# Side-chain changes in a minibinder against a sigma-70 ECF-like domain

The starting design is a helical minibinder of 67 residues, which lays its second helix along a largely hydrophobic face of the target, an RNA polymerase sigma-70 ECF-like HTH domain-containing protein from Flavobacteriaceae. Every structure and outcome here is a prediction, with no binding measurements behind it.

Target: MENHFVEALKHNDEQIIKELYDNYRNSFLGFSKKYNIAKADSLDIYQEAFLAMRKHAISGKLLEVNSSFKTYLFGIGKHLIYKKLKEYASKRSYEQVLHKVESDYEEIVIESPDKLTKEQELLRHYFKQLGNSCQQMLTLSFYRGLTNEEIATLEGYENEAVVRSQKSRCLKTLKNLIKNPPK

Starting binder: SLDELLEALEKAAKAGDNEFPFLITLVIVALYGTKDPKVRETFERLREIYKDKNAVAYNSVDRGLKM

Predicted starting complex, target first:
């Protein structure tokens, strides 16, 4: 993640914060339209996502995130969209819209297909050796930047402690694959 | 192998590959607590490479070295 954006959020650099907010606002509103979210709700979600971004910068959480600022911000926004859609679903059926949000989380976008180096291929090889549930868990946590609570809500885990345990097991599996590669 | 992976991490870091930081950081975190001295030596070099280049990767290796 861009270090100067993290520092601006931590130190309340209002000029940089305003530029970041303005830079992604319209793209987020456009992104959220495909989920049939009302414009007013989309604006509220964007503002909430941006405030959460700042809280994560202050708490040091962004030091654990390896995605770009945009990817992380939109990851928080996707979670909030999912929560809003569950509220709509309690009033009426939104299964098709919920499936669309879920399918967006299933996509793993971690490569440039035409220009992988040997190093990138090796790292991808170990990641692809994980079962699909671990690939999804680690993508949501490390690439999308979702909290354990957010993952629990999205994926139907009982609570954040279950997610924490599963993530730890996935990392241990990856460590074991690296140390003991399959023949 | 571990040796091939450690070499790959360092080469990717030196190349300044910002398109692949997710997998680099994921492998760094997966290697936490590994007692092989080559892992610590690689983390020390990665910390210098990522200094002022990638805060997430820098902090990930720094955390691993302090464990």
């Amino acid at each position: 993640m861009e270090n100067h954006f993290v520092e601006a959020l931590k130190h309340n650099d209002e000029q940089i914060i305003k530029e970041l907010y303005d830079n992604y606002r319209n793209s987020f509103l456009g992104f959220s339209k495909k989920y049939n979210i009302a414009k007013a709700d989309s604006l509220d979600i964007y503002q909430e996502a941006f405030l959460a971004m700042r809280k994560h910068a202050i708490s040091g959480k962004l030091l654990e995130v390896n995605s770009s600022f945009k990817t992380y911000l939109f990851g928080i926004g996707k979670h909030l969209i999912y929560k809003k859609l569950k509220e709509y679903a309690s009033k009426r059926s939104y299964e098709q819209v919920l499936h669309k949000v879920e399918s967006d989380y299933e996509e793993i976008v971690i490569e440039s297909p035409d220009k992988l180096t040997k190093e990138q291929e090796l790292l991808r090889h170990y990641f692809k050796q994980l079962g699909n549930s671990c690939q999804q868990m680690l993508t949501l946590s490390f690439y999308r930047g979702l909290t354990n609570e957010e993952i629990a809500t999205l994926e139907g885990y009982e609570n954040e402690a279950v997610v924490r345990s599963q993530k730890s097991r996935c990392l241990k599996t990856l460590k074991n694959l690296i140390k003991n590669p399959p023949k | 192998s571990l040796d091939e992976l450690l070499e790959a991490l360092e080469k990717a870091a030196k190349a300044g590959d910002n398109e692949f930081p997710f997998l680099i950081t994921l492998v760094i975190v997966a290697l936490y607590g590994t007692k092989d001295p080559k892992v610590r030596e690689t983390f020390e070099r990665l910390r210098e490479i990522y200094k002022d280049k990638n805060a997430v990767a820098y902090n990930s290796v720094d955390r691993g070295l302090k464990m």

The binder's Phe22, Leu23 and Leu26 gather around target Phe127. Helix 1 leans on target Leu123 and Tyr126, while helix 4 sits by target Glu64.

## Helix 4 and the near end of helix 2

Step 1, R63Y, is predicted to be strongly beneficial. The binder's Arg63 forms a salt bridge with target Glu64. In a shifted pose, the tyrosine instead rests against target Ser141, Phe142 and Lys167, and hydrogen-bonds to Asn148, Lys167 and the Leu146 backbone. Helix 1 gives up contacts, while binder Glu19 pairs with target Arg124, so the gain may owe much to the new seating. This becomes the current lead.

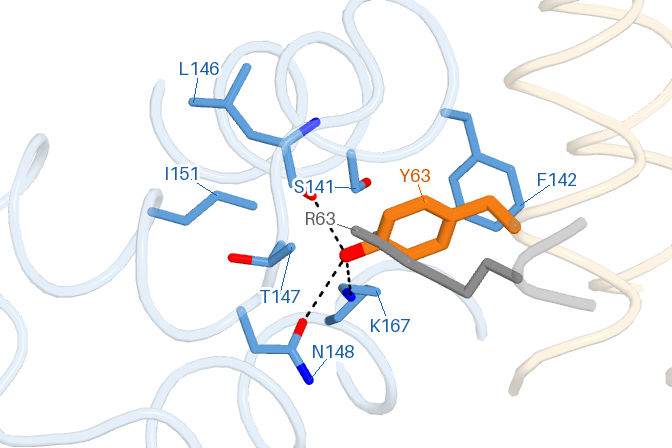
R63Y near target Ser141, Phe142, Asn148 and Lys167, with the old binder laid onto the new pose (old side chain gray, new orange, target residues blue). In every panel, a dashed line is a polar contact in that particular model; the text follows the consensus of the predictions, so the two can differ.

Step 2 combines K11L, F22I and N59R, and comes out far behind in the prediction. No reliable pose emerges. In the current lead, binder Lys11 has no lasting target contact, but Phe22 nestles among target Phe127, Leu138, Thr139, Phe142 and Tyr143, and Asn59 hydrogen-bonds to the backbone of target Lys34 and Tyr143. Either of those replacements could be responsible.

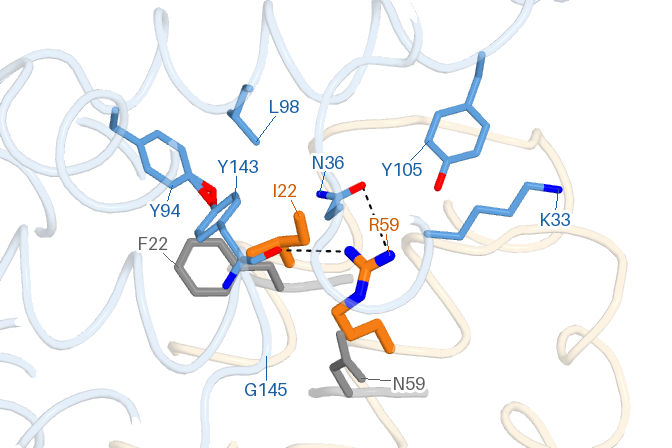
N59R and F22I, with target Lys33, Asn36, Tyr143 and Gly145.

Step 3, F20L, is predicted to be neutral. Leucine keeps the contact with target Gln120 and drops the one with Leu123, suggesting that the ring is dispensable. The current lead stays.

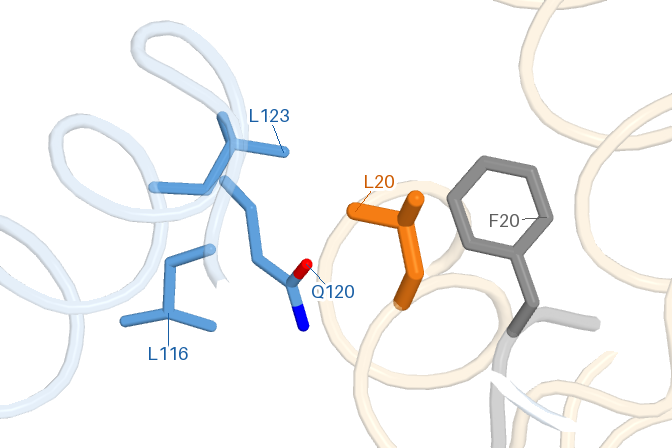
F20L beside target Leu116, Gln120 and Leu123.

In step 4, N18S comes out far behind in the prediction. Asparagine lies against target Tyr143, whereas the shorter serine finds no steady partner. The binder shifts, regaining helix 1 contacts but losing the salt bridge to target Arg124. Asn18 may help hold this version in place.

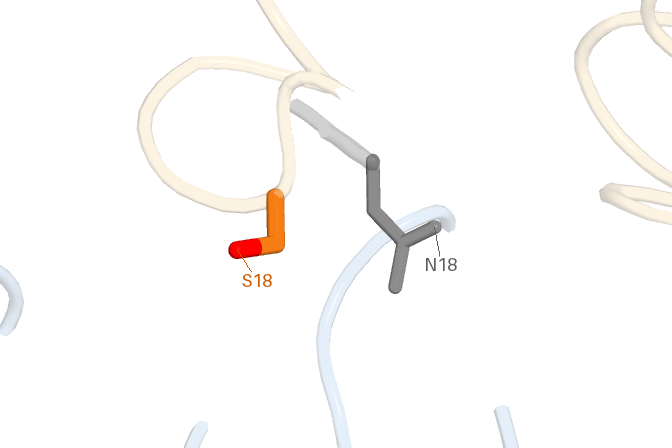
N18S, with the old binder laid onto the new pose and no target residue close enough to draw.

Step 5 brings together N18S, F20L and Y63A, and is predicted to be beneficial. Binder Ser18 only grazes target Tyr143, and Leu20 keeps to target Gln120. Alanine gives up the tyrosine's hydrogen bonds but still meets target Phe142, and binder Met67 now reaches target Lys167. Perhaps the smaller side chain lets helix 4 settle closer, but no single change can take the credit, and the contacts don't explain why Ser18 is now tolerated. All three changes carry forward into the current lead.

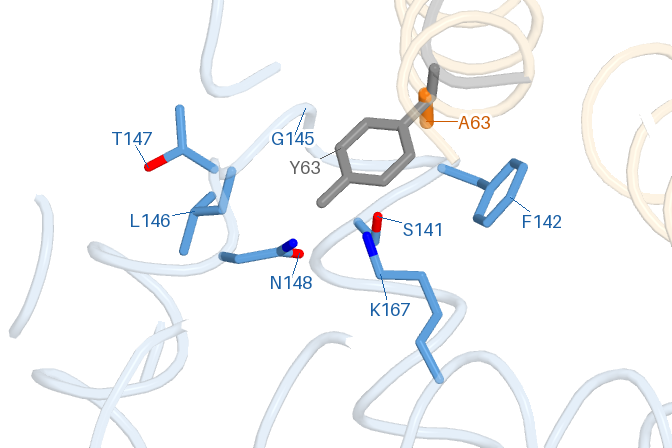
Y63A, with target Ser141, Phe142, Asn148 and Lys167.

## The face around target Phe127 and Phe142

Step 6, F22L, is predicted to be deleterious. Leucine holds on to target Phe142 and Tyr143 but loses Phe127, Leu138 and Thr139. This aromatic-lined pocket seems to need the reach and flat surface of a phenyl ring.

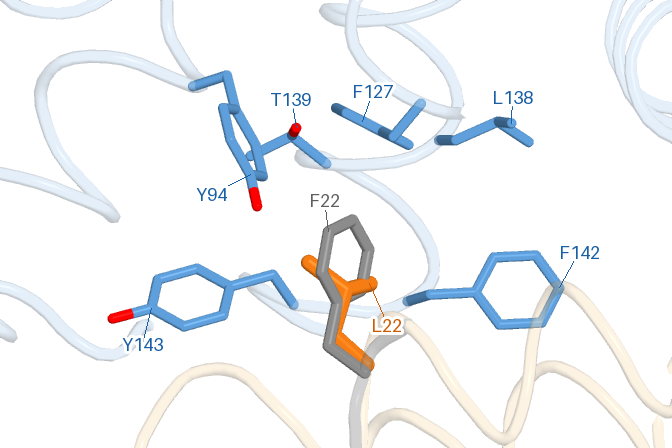
F22L among target Phe127, Leu138, Thr139, Phe142 and Tyr143.

With E19Q, L23F and N59Y, step 7 comes out behind in the prediction. The pose shifts, and binder Gln19 swaps the salt bridge with target Arg124 for a hydrogen bond while losing Gln120. Phe23 keeps the leucine's partners. Tyr59 lies on target Arg144 and Gly145 without the asparagine's backbone hydrogen bonds. The lost polar contacts are a plausible cause.

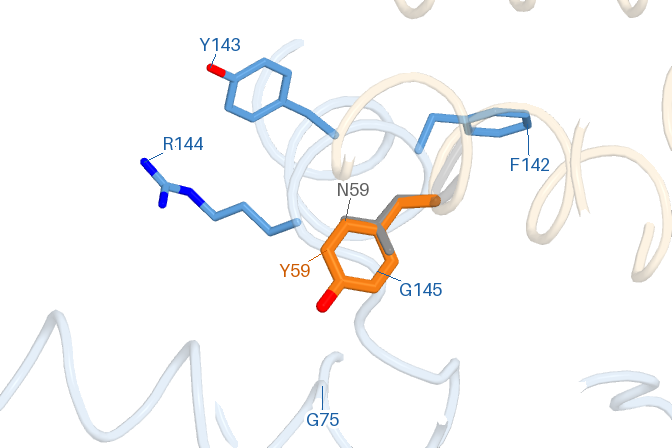
N59Y near target Tyr143, Arg144 and Gly145, with the old binder laid onto the new pose.

L26M, in step 8, is predicted to be deleterious. Both side chains touch target Phe127, Leu138 and Phe142, so the contacts offer no explanation. Methionine's greater flexibility may be a cost.

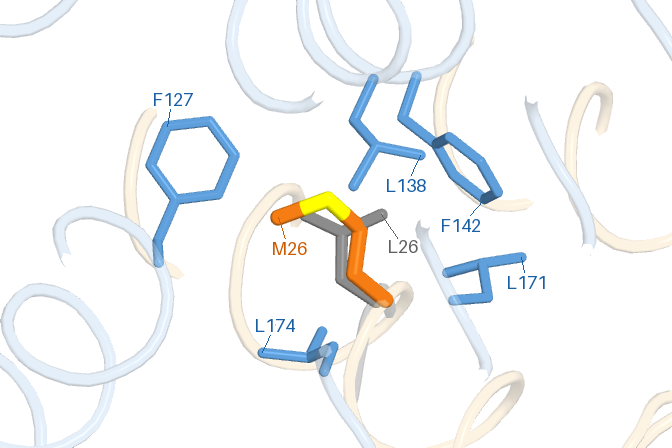
L26M beside target Phe127, Leu138 and Phe142.

## Across helices 2 and 4

Step 9 makes F22M, A30E and G64Y, and is predicted to be strongly deleterious. The binder has no dependable placement. Besides removing the Phe22 ring, this puts a charge where binder Ala30 fits against target Leu171, Leu174 and Lys175, and adds bulk where binder Gly64 skims target Phe142. Any of these could disturb the fit.

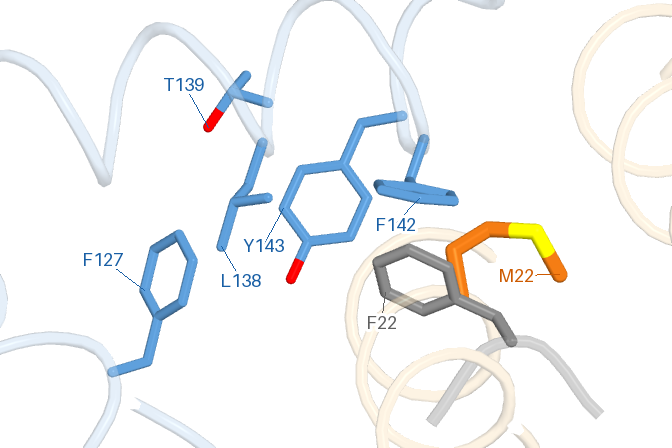
F22M, with target Phe127, Thr139, Phe142 and Tyr143.

Step 10, with L23V, L31Q and G64R, comes out far behind in the prediction. Again the pose is uncertain. In the current lead, binder Leu23 spans target Leu123, Arg124 and Phe127, and Leu31 covers target Ile178 and Lys179. Shortening one and making the other polar probably erodes hydrophobic packing, though an arginine near target Phe142 may also interfere.

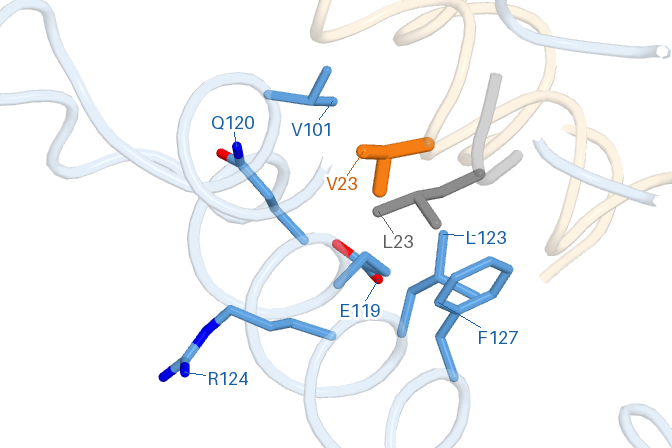
L23V, with target Leu123, Arg124 and Phe127.

The set E19V, A30H and A63V in step 11 is predicted to be strongly deleterious. No convincing complex forms. Valine cannot reproduce binder Glu19's polar bonds to target Gln120 and Arg124, and both alanines give way to larger groups at the interface. Their effects can't be separated.

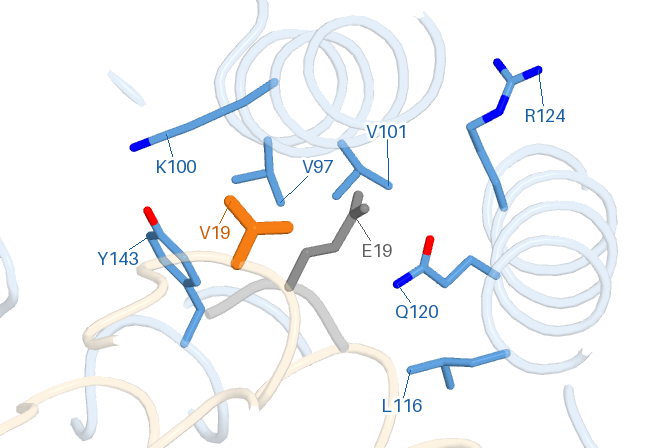
E19V, with target Gln120 and Arg124.

Step 12 tries L20K, F22M and A55G, and comes out far behind in the prediction. Binder Lys20 still lies on target Gln120, but Glu19 loses its hydrogen bond there. Met22 picks up target Tyr94 while losing Leu138 and Thr139, and position 55 remains marginal, near target Asn36. Poorer pocket filling is a likely contributor, and glycine may also loosen helix 4.

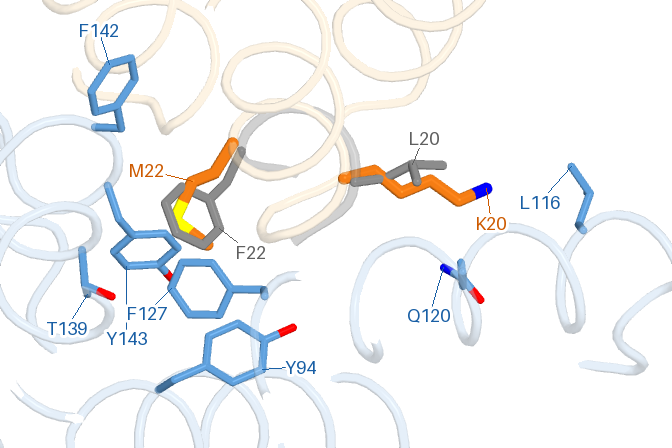
F22M and L20K, with target Tyr94, Gln120, Phe127, Phe142 and Tyr143.

In step 13, V27M, N59T and G64Y together are predicted to be strongly deleterious. Binder Met27 adds target Leu123 to the valine's contact with Ile178, and Tyr64 rests on target Phe142 and hydrogen-bonds to its backbone. However, Thr59 loses the asparagine's contacts, and the pose moves, pulling binder Ala30 off target Leu171. The new contacts apparently fail to compensate.

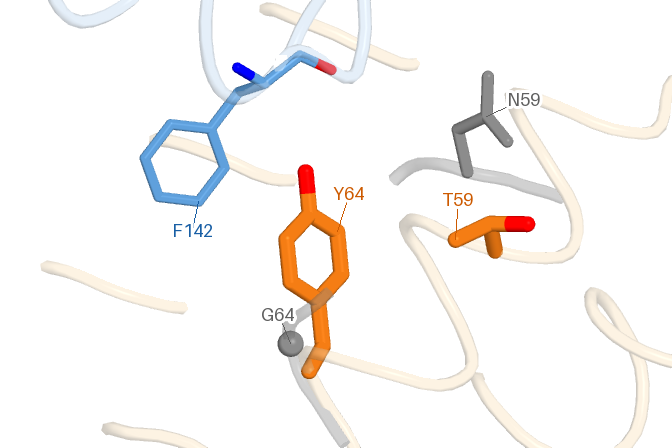
N59T and G64Y, with target Phe142 and the old binder laid onto the new pose.

Step 14, made up of E19K, F22H and M67G, comes out far behind in the prediction. Binder Lys19 finds no stable partner, plausibly because target Arg124 repels it, and the more polar His22 retains only target Tyr143. Gly67 trades the methionine's packing on target Phe142, Lys167 and Leu171 for backbone hydrogen bonds to Asn148 and Lys167. The pose shifts, and binder Asn59 loses its hydrogen bonds too.

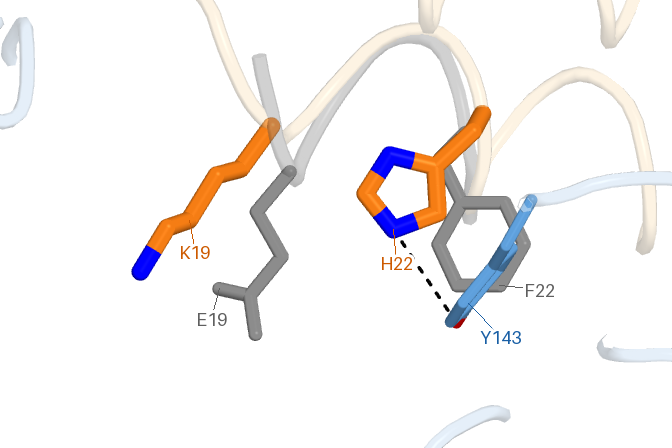
F22H and E19K, with target Tyr143 and the old binder laid onto the new pose.

## Along helix 2, from target Leu123 to Ile178

Step 15, L23M, is predicted to be deleterious. Methionine keeps target Leu123 and Phe127 but lets go of Arg124. Despite added contacts elsewhere, leucine's branched shape appears to suit this spot better.

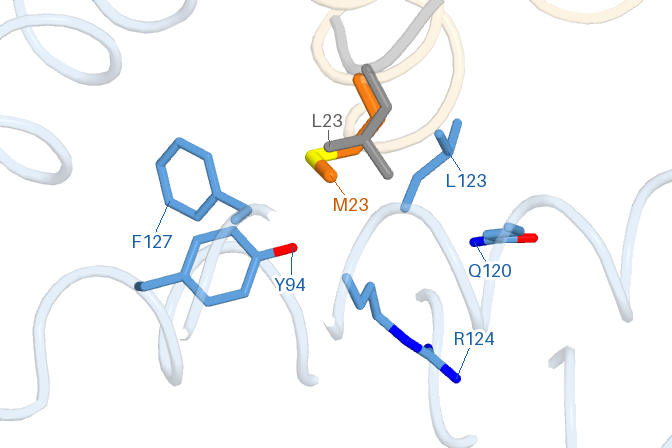
L23M beside target Leu123, Arg124 and Phe127.

For step 16, L31I, the predicted effect is neutral. Isoleucine stays on target Ile178 and leaves Lys179, which suggests that Ile178 is the more important partner. The change is not kept.

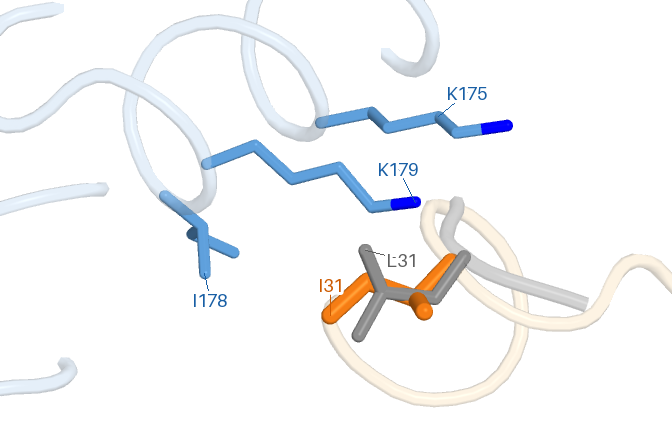
L31I near target Lys175, Ile178 and Lys179.

V29R, in step 17, comes out far behind in the prediction. Valine only brushes target Phe142 and Leu171. Arginine makes fuller contact with them, but the binder shifts, with Glu19 losing target Gln120, Thr25 losing Phe142, and Ala30 losing Leu171. A long, charged side chain on this hydrophobic patch probably displaces its neighbors.

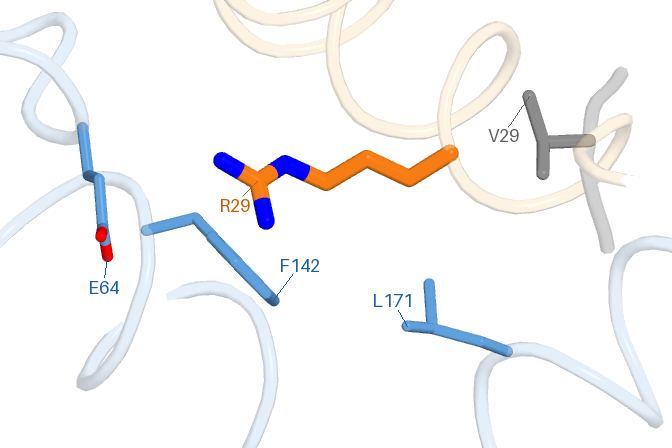
V29R with target Glu64, Phe142 and Leu171, the old binder laid onto the new pose.

## What this target wants from a binder

The best design overall comes from step 5 and differs from the start by N18S, F20L and R63A. It comes out far ahead of the start in the prediction, with a confidently modelled interface.

Final binder: SLDELLEALEKAAKAGDSELPFLITLVIVALYGTKDPKVRETFERLREIYKDKNAVAYNSVDAGLKM

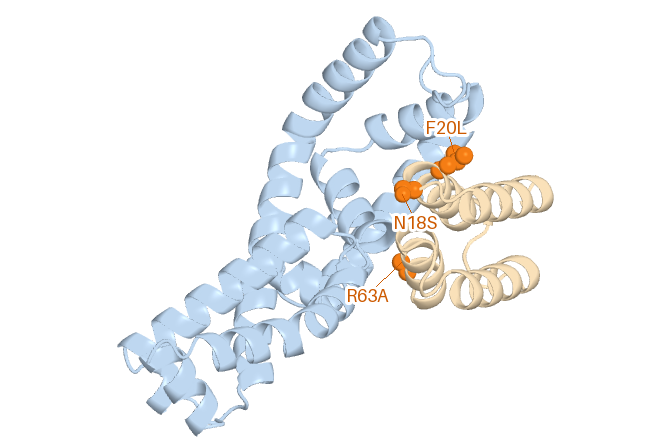
The whole final complex, with the target pale blue, the binder pale orange and the side chains that differ from the start as orange spheres.

The predictions favor a hydrophobic helix 2 set against target Phe127 and Phe142. The clearest preferences are for the binder's aromatic Phe22 in the pocket and branched leucines at 23 and 26. Binder position 20 accepts phenylalanine or leucine, and position 31 accepts leucine or isoleucine against target Ile178.

Around that core, they favor binder Glu19 facing target Arg124, Asn59 bonding to the target backbone, small residues at 30 and 64, and Met67 lying over target Phe142 and Leu171. These preferences are less certain, since those positions change only in combinations. At binder position 63, tyrosine outperforms arginine, yet the best design has alanine, accompanied by Ser18 and Leu20.

The changes to avoid are removing the phenyl ring at binder position 22, methionine at 23 or 26, arginine at 29, and serine at 18 without its accompanying changes. Extra contacts at one position are a poor guide when the rest of the binder slips out of place.